Student: What is the target?

Tutor: A toprim domain-containing protein from Sphingomonadales, possibly just one domain of it.

Student: Our binder is an antibody Fv, with each chain numbered sequentially.

Target: MFSPAEGRLGLAEGIESAMSAYALTGIPTWATLGNERFGLVAIPESVSDLHLFVDHDSGGDPAAERGRDSYLREGRLIQVRRPNSRGTDWNDELQSWLRRKACR

Starting design: VH: QVQLVQSGGEVKKPGASVKVSCKASGYTFTDHDISWVRQAPGQGLEWMGWISPAYGRTNYEQKFQGRVTMTTDTSTGTAYMELRSLTSDDTAVYYCARASYPEGGVYDERGMDVWGQGTTVTVSS VL: DIQLTQSPDSLAVSLGERATINCKSSQSLLPPFAVFARLAWYQQKPGQPPKLLIYWGDERESGVPDRFSGSGSGTDFTLTISSLQAEDVAVYYCQQSLSYTRTFGGGTKVDIK

Backbone model:
């Protein structure tokens, strides 16, 4: 979605998840626009810190493995990040946080 | 209990180097970045850089680029900061500090929640 | 680098009165659509390391008394001590984490009038 900043980039399946991960982490995040595209979307060589924002479900684990394998390179950190609850996506996580903060 | 314990104070001559250690305990060392911050006498806080212990990745403030080296020894849970080509302007208290990731890294960094006690480095002729 | 300008440089406040410290950033610390401002506040007492008080602009760190509050928007931030206590005499610093190159404000010394 946005250009990488300071070598940081996130990757998420859909636009909503990418925006939610960005809102929570501050990491510019691209949407693959399809689970199968994890590992296929080209990642600039300048990206030294890659965050794979996957859903916490059965589709997220294979996507994380493909991304980790495909994007591996010397000097690049690859982190897989999941929402806290099984069966949720990153927008669910954002909405959960916003509800908790509103109740403070 | 989470703590960072630093090596003792040092007196150095101009042109020398200093290496300060920062021993972490009470948490998984590789889960948190370590920043180094210094404070000259009567002055404010100056950020020098950080290191990610898991991979040895560093980011140095431009002023220190080429003069500073930050390393870790994950087997002992210890971070190190070496500053070379010292001048009197480098006289300061040097702190290590841990970045907070309160939900296992799901959210962005909150700040530096644990600080070492500081190491006084004095550079004099 | 992102510059942080604190004001005032020093402040004297009567016990039980309100202290207000400002921090202005050279660029927004709340990226478009982000929910957390990348701004923290620290307290430093003489001879001690800094202590984290406020993170994400307005969230209080665990164990910090509720008389401390943070507020602000993308470039203008405020630390408020609603009723100054003797133990609040310290220097206060803001710090941004939007950039990998962290920066601190110049500090604000708070004393009892």
């Amino acid at each position: 979605m946005f250009s990488p900043a300071e070598g940081r980039l996130g990757l998420a399946e859909g636009i909503e998840s990418a925006m939610s991960a960005y809102a929570l982490t501050g990491i510019p995040t691209w949407a693959t626009l399809g689970n199968e595209r994890f590992g296929l979307v080209a990642i600039p060589e300048s990206v030294s810190d890659l965050h794979l924002f996957v859903d916490h479900d059965s589709g997220g684990d294979p996507a994380a493995e493909r991304g980790r394998d495909s994007y591996l390179r010397e000097g690049r950190l690859i982190q897989v990040r999941r929402p806290n609850s099984r069966g949720t996506d990153w927008n669910d996580e954002l909405q959960s946080w916003l509800r908790r903060k509103a109740c403070r | 209990q989470v703590q960072l314990v630093q090596s003792g104070g040092e007196v150095k001559k101009p042109g020398a180097s200093v290496k300060v250690s920062c021993k972490a305990s009470g948490y998984t060392f590789t889960d948190h970045d370590i920043s180094w911050v210094r404070q000259a006498p009567g002055q404010g806080l100056e950020w020098m850089g950080w290191i990610s212990p898991a991979y040895g990745r560093t980011n140095y403030e431009q002023k220190f680029q080429g003069r500073v080296t930050m390393t870790t020894d994950t087997s002992t849970g210890t971070a190190y900061m070496e500053l070379r080509s010292l001048t009197s302007d480098d006289t300061a208290v040097y702190y290590c500090a841990r970045a907070s990731y309160p939900e296992g890294g799901v959210y962005d960094e909150r700040g530096m929640d644990v600080w070492g006690q500081g190491t006084t480095v004095t550079v004099s002729s | 680098d992102i510059q942080l300008t604190q004001s005032p440089d020093s402040l004297a406040v009567s016990l039980g009165e309100r202290a207000t410290i400002n921090c202005k950033s050279s660029q927004s610390l709340l990226p478009p659509f982000a929910v957390f401002a990348r701004l923290a506040w620290y307290q430093q007492k003489p001879g001690q390391p800094p202590k984290l008080l406020i993170y994400w602009g307005d969230e209080r760190e665990s164990g910090v008394p509720d008389r401390f509050s943070g507020s602000g928007s993308g470039t203008d931030f405020t630390l408020t001590i609603s009723s100054l206590q003797a133990e609040d005499v310290a220097v206060y610093y803001c710090q941004q984490s939007l950039s990998y190159t962290r920066t601190f404000g110049g500090g604000t010394k708070v004393d009892i009038k």

Where is the site?

Tutor: It spans the target's helical residues Y22 to T25 and W90 to K101, strand residues including R8, D49, L77 and R81, and neighbouring loops. All structures and outcomes here are model predictions, plausible but unconfirmed by experiment.

Student: What does heavy-chain R57K do?

Tutor: R57 hydrogen-bonds to target S48 and forms a salt bridge with D49. Computed binding stays about level. Lysine gives up those bonds and rests against target L77, so they seem dispensable. The parent, our best design so far, stays.

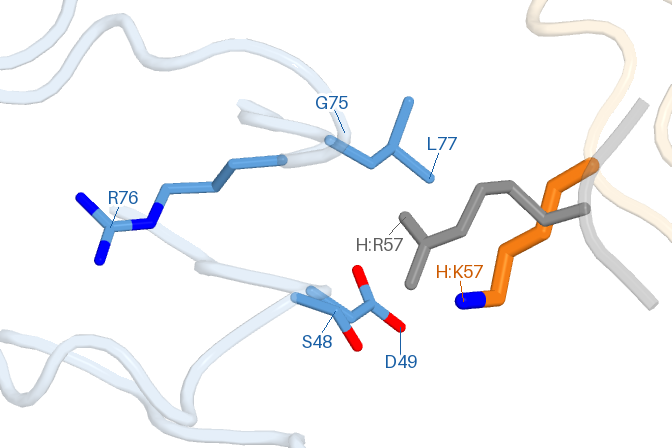
Heavy-chain R57K near target S48, D49 and L77, with the old side chain gray, the new one orange and target residues blue. Here and below, any dashes link polar atoms that lie close in one sampled model; the text follows the consensus of the predictions, so the two can differ.

Student: And light-chain S99K?

Tutor: S99 hydrogen-bonds to target E6. The predicted effect is neutral, so the swap is left behind. Lysine lies against E6 without forming a salt bridge, despite their opposite charges.

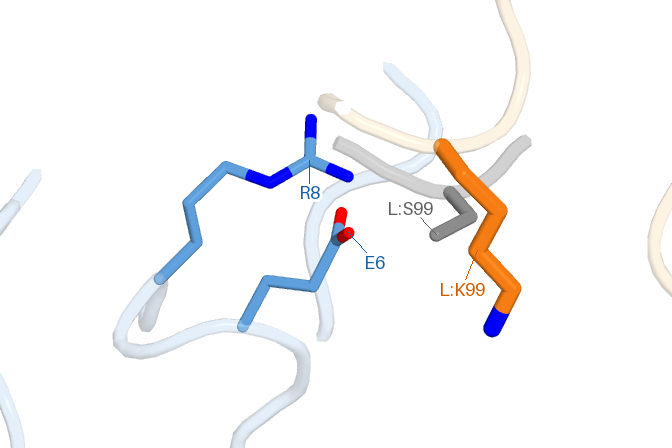
Light-chain S99K with target E6 and R8.

Student: What about heavy-chain Y55W?

Tutor: Y55 sits against target L77. The candidate scores alongside the parent and isn't kept. Tryptophan touches the same leucine, its larger ring finding no new partner.

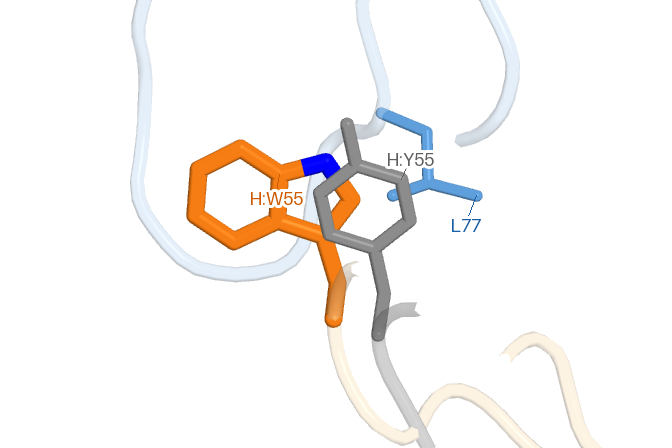
Heavy-chain Y55W beside target L77.

Student: How does light-chain F36N fare?

Tutor: F36 contacts target L24 and W97. Computed binding goes down, and the swap is dropped. No reliable bound arrangement emerges; a small polar amide probably suits that hydrophobic patch poorly.

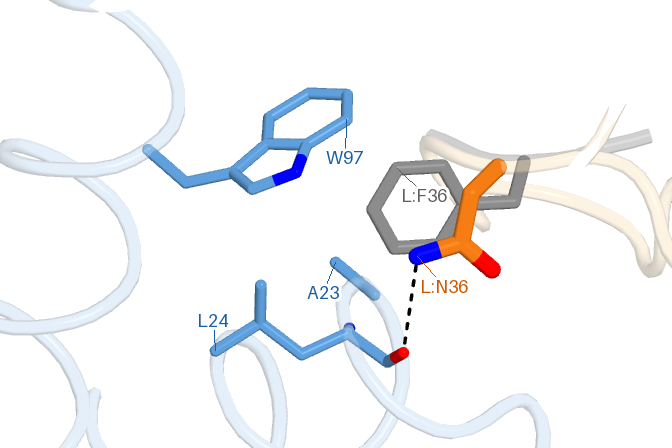
Light-chain F36N with target A23, L24 and W97.

Student: Heavy-chain V106L?

Tutor: V106 touches target W90 and E93, and its backbone bonds to R81. Predicted binding hardly moves, so valine stays. Leucine touches target P83, N84 and W90, while the R81 bond and heavy-chain Y107's bond to target R100 disappear. Gains may offset losses.

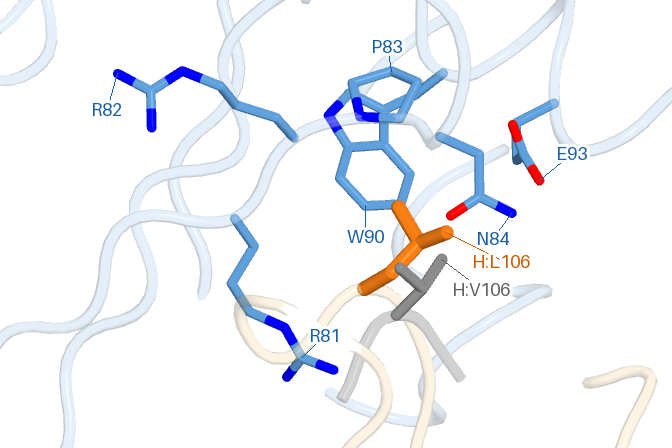
Heavy-chain V106L among target R81, P83, N84, W90 and E93.

Student: Suppose heavy-chain Y107L comes with light-chain P32L and S99R.

Tutor: Y107 contacts target L24 and W97 and hydrogen-bonds to E93 and R100. P32's backbone bonds to target Y22, and S99 bonds to E6. Together the swaps leave computed binding about the same, and none is kept. Heavy-chain L107 retains target L24 and gains a backbone bond to R81. Light-chain L32 keeps the Y22 bond, R99 lies against E6, and L98 loses its backbone bond to target R8. Individual effects can't be separated.

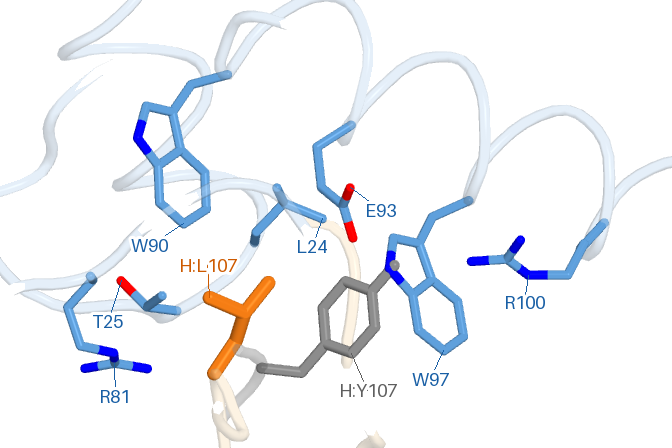
Heavy-chain Y107L with target L24, R81, E93, W97 and R100.

Student: What happens with heavy-chain G105L?

Tutor: G105 bonds to target R81 through its backbone. The predicted effect is negligible, and glycine stays. Leucine keeps that bond, which needs no particular side chain.

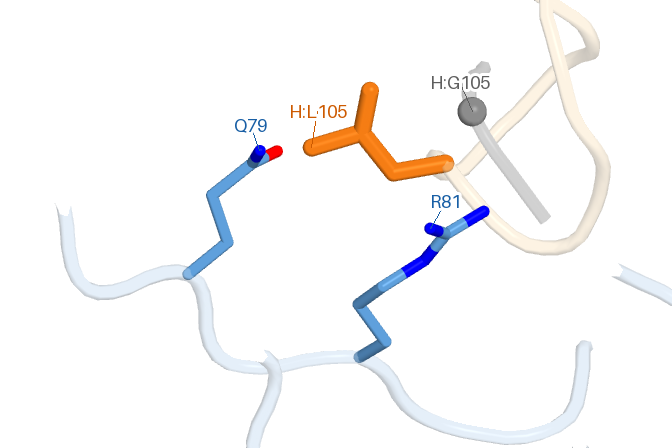
Heavy-chain G105L near target Q79 and R81.

Student: And light-chain F36G, S99G and Y100L together?

Tutor: F36 covers target L24 and W97, S99 bonds to E6, and Y100 touches E6 and R8 while hydrogen-bonding to E6's backbone and D49. This is a far poorer predicted binder and is discarded. Its placement becomes uncertain. Removing aromatic contacts from two patches is a likely cause, though no single swap can be blamed.

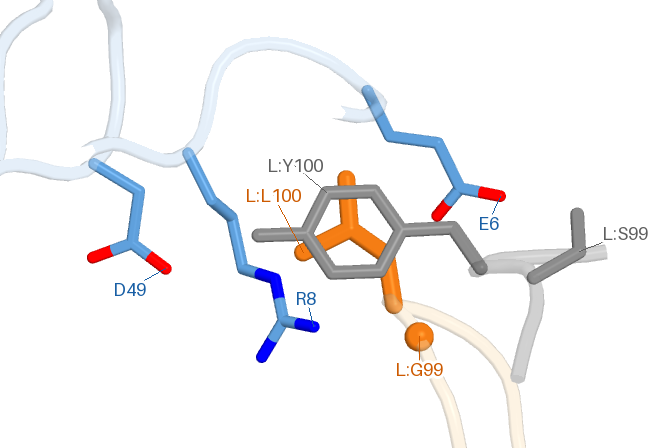
Light-chain Y100L and S99G with target E6, R8 and D49.

Student: What of light-chain A34V?

Tutor: A34 rests on target Y22. Computed binding goes up, making this the new parent. Valine reaches both Y22 and G26 on the target, and light-chain F36 gains target K101. Fuller nonpolar packing probably outweighs the few heavy-chain contacts lost.

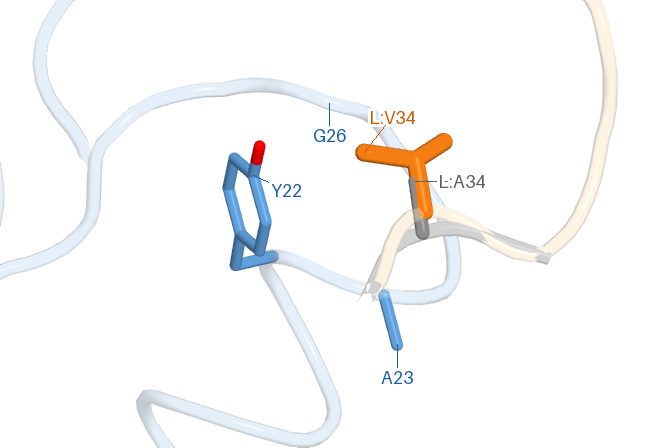
Light-chain A34V with target Y22, A23 and G26.

Student: Light-chain D58F?

Tutor: D58 forms a salt bridge with target K101. The candidate scores level with the parent, so aspartate stays. Phenylalanine lies along target K101 and R104, while light-chain E59 also loses its K101 bridge. New packing may compensate for lost charge pairing.

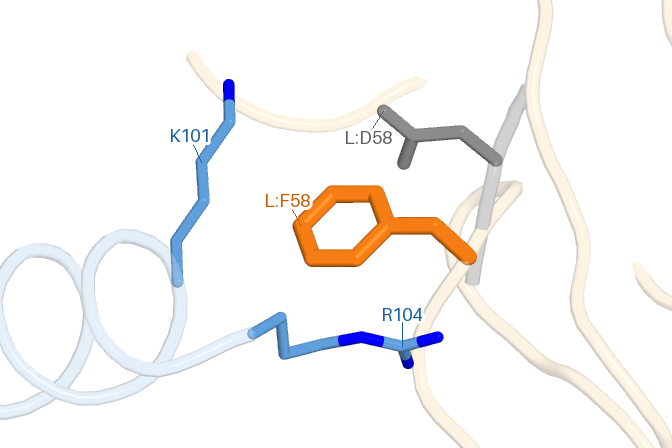
Light-chain D58F beside target K101 and R104.

Student: How about light-chain W56L?

Tutor: W56 leans on target W97. The swap is predicted to strengthen binding and is carried forward. Leucine makes no consistent target contact here, but heavy-chain R57, G105 and V106 regain contacts with target S48, R81 and E93, respectively. Perhaps less bulk lets the heavy chain settle better.

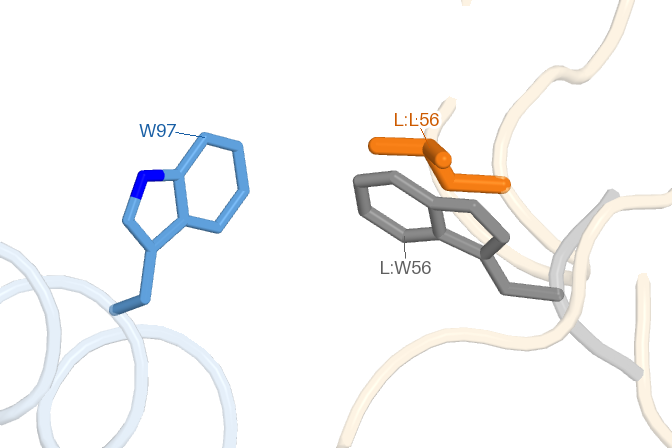
Light-chain W56L near target W97.

Student: And heavy-chain R57M?

Tutor: R57 now touches and hydrogen-bonds to target S48. Computed binding is essentially unchanged, and arginine stays. Methionine shifts to target L77, as lysine did, suggesting positive charge is optional here.

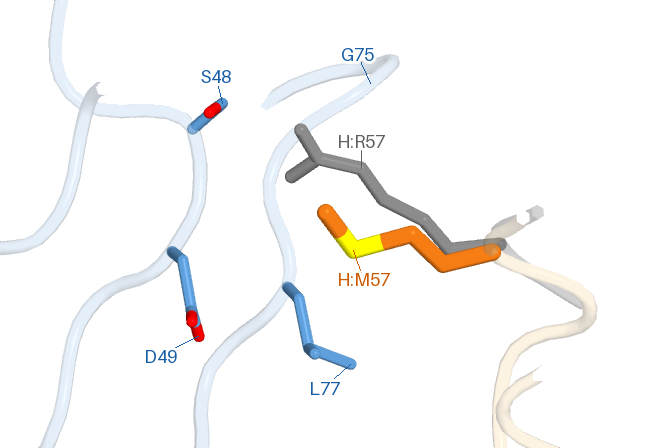
Heavy-chain R57M with target S48, D49 and L77.

Student: What does light-chain V35P do?

Tutor: V35 makes a backbone-to-backbone hydrogen bond with target A23 and nestles against A23, L24 and L94. The predicted effect is strongly negative, so valine stays. The model finds no dependable placement. Proline lacks an amide hydrogen and restricts the backbone, probably disrupting that bond or the loop's shape.

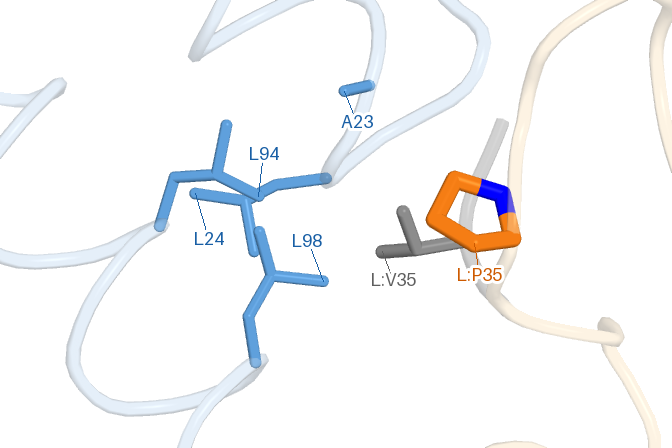
Light-chain V35P with target A23, L24, L94 and L98.

Student: Consider heavy-chain Y55K with light-chain F33Y and F36W.

Tutor: Y55 now touches target L77 and bonds to R68 and I78's backbone. F33 only grazes target Y22 and A23, while F36 contacts L24, W97 and K101. The candidate scores below the parent and is set aside. Heavy-chain K55 keeps only L77, light-chain Y33 remains marginal, and W36 loses K101. Heavy-chain G105 and D108 also release target R81. The lost polar contacts may explain the decline, but the swaps aren't isolated.

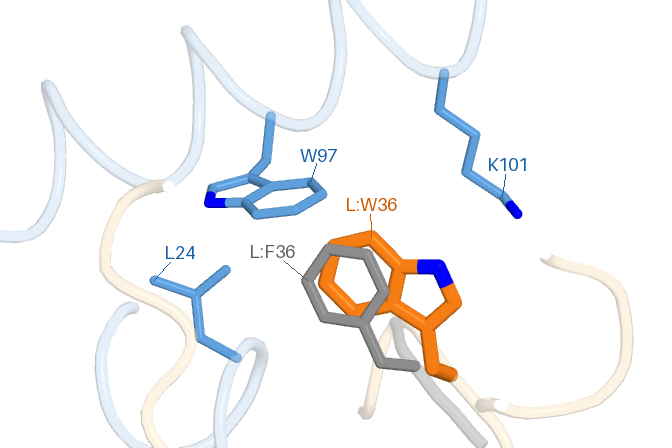
Light-chain F36W with target L24, W97 and K101.

Student: Consider heavy-chain T58L with light-chain F33G and F36M.

Tutor: T58 has no consistent target contact, F33 brushes target Y22 and A23, and F36 touches L24, W97 and K101. This is a better predicted binder, and all three swaps are kept. Heavy-chain L58 and light-chain G33 still make little or no contact, and M36 retains only W97. Heavy-chain Y55 gains target Q79, and R57 gains L77. The contacts don't clearly explain the gain or single out one swap.

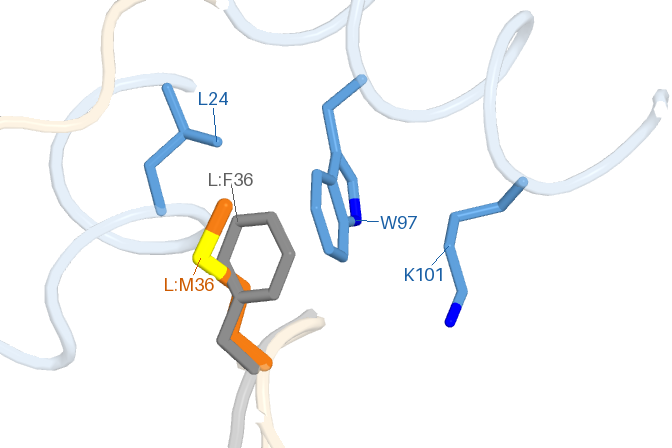
Light-chain F36M with target L24, W97 and K101.

Student: Which design is best overall?

Tutor: That candidate, carrying heavy-chain T58L and light-chain F33G, A34V, F36M and W56L. Its predicted binding is far better than the start's, with moderate confidence in the interface.

Final design: VH: QVQLVQSGGEVKKPGASVKVSCKASGYTFTDHDISWVRQAPGQGLEWMGWISPAYGRLNYEQKFQGRVTMTTDTSTGTAYMELRSLTSDDTAVYYCARASYPEGGVYDERGMDVWGQGTTVTVSS VL: DIQLTQSPDSLAVSLGERATINCKSSQSLLPPGVVMARLAWYQQKPGQPPKLLIYLGDERESGVPDRFSGSGSGTDFTLTISSLQAEDVAVYYCQQSLSYTRTFGGGTKVDIK

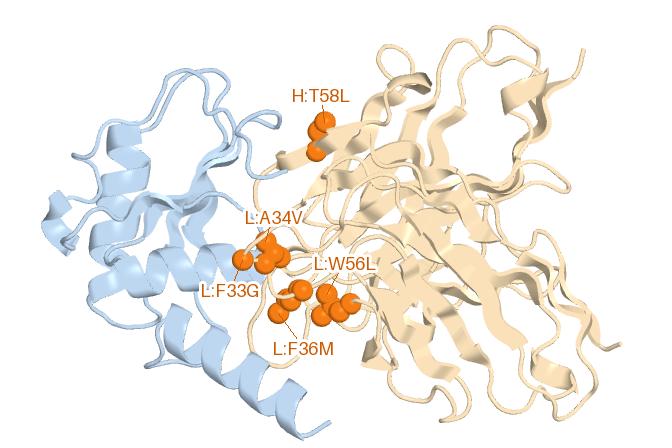
The final complex, with the target pale blue, the binder pale orange and side chains changed from the start as orange spheres.

Student: So what does this target want?

Tutor: The predictions favor nonpolar light-chain residues against its helices: V34 on target Y22, V35 on A23, L24 and L94 with its backbone bond intact, and M36 and L56 on W97, which both touch in the final complex. At light-chain 56, leucine is favored over tryptophan.

Polar contacts surround that patch. Light-chain Y100 bonds to target E6, D49 and H51, though it is never swapped alone. Light-chain D58 and E59 pair with target K101 and R104, and heavy-chain D108 with R81. Light-chain 58 and 99 and heavy-chain 55, 57, 105 and 106 tolerate the single swaps tried.

The predictions argue against proline at light-chain 35, asparagine at 36, and stripping the side chains at 36, 99 and 100 down together.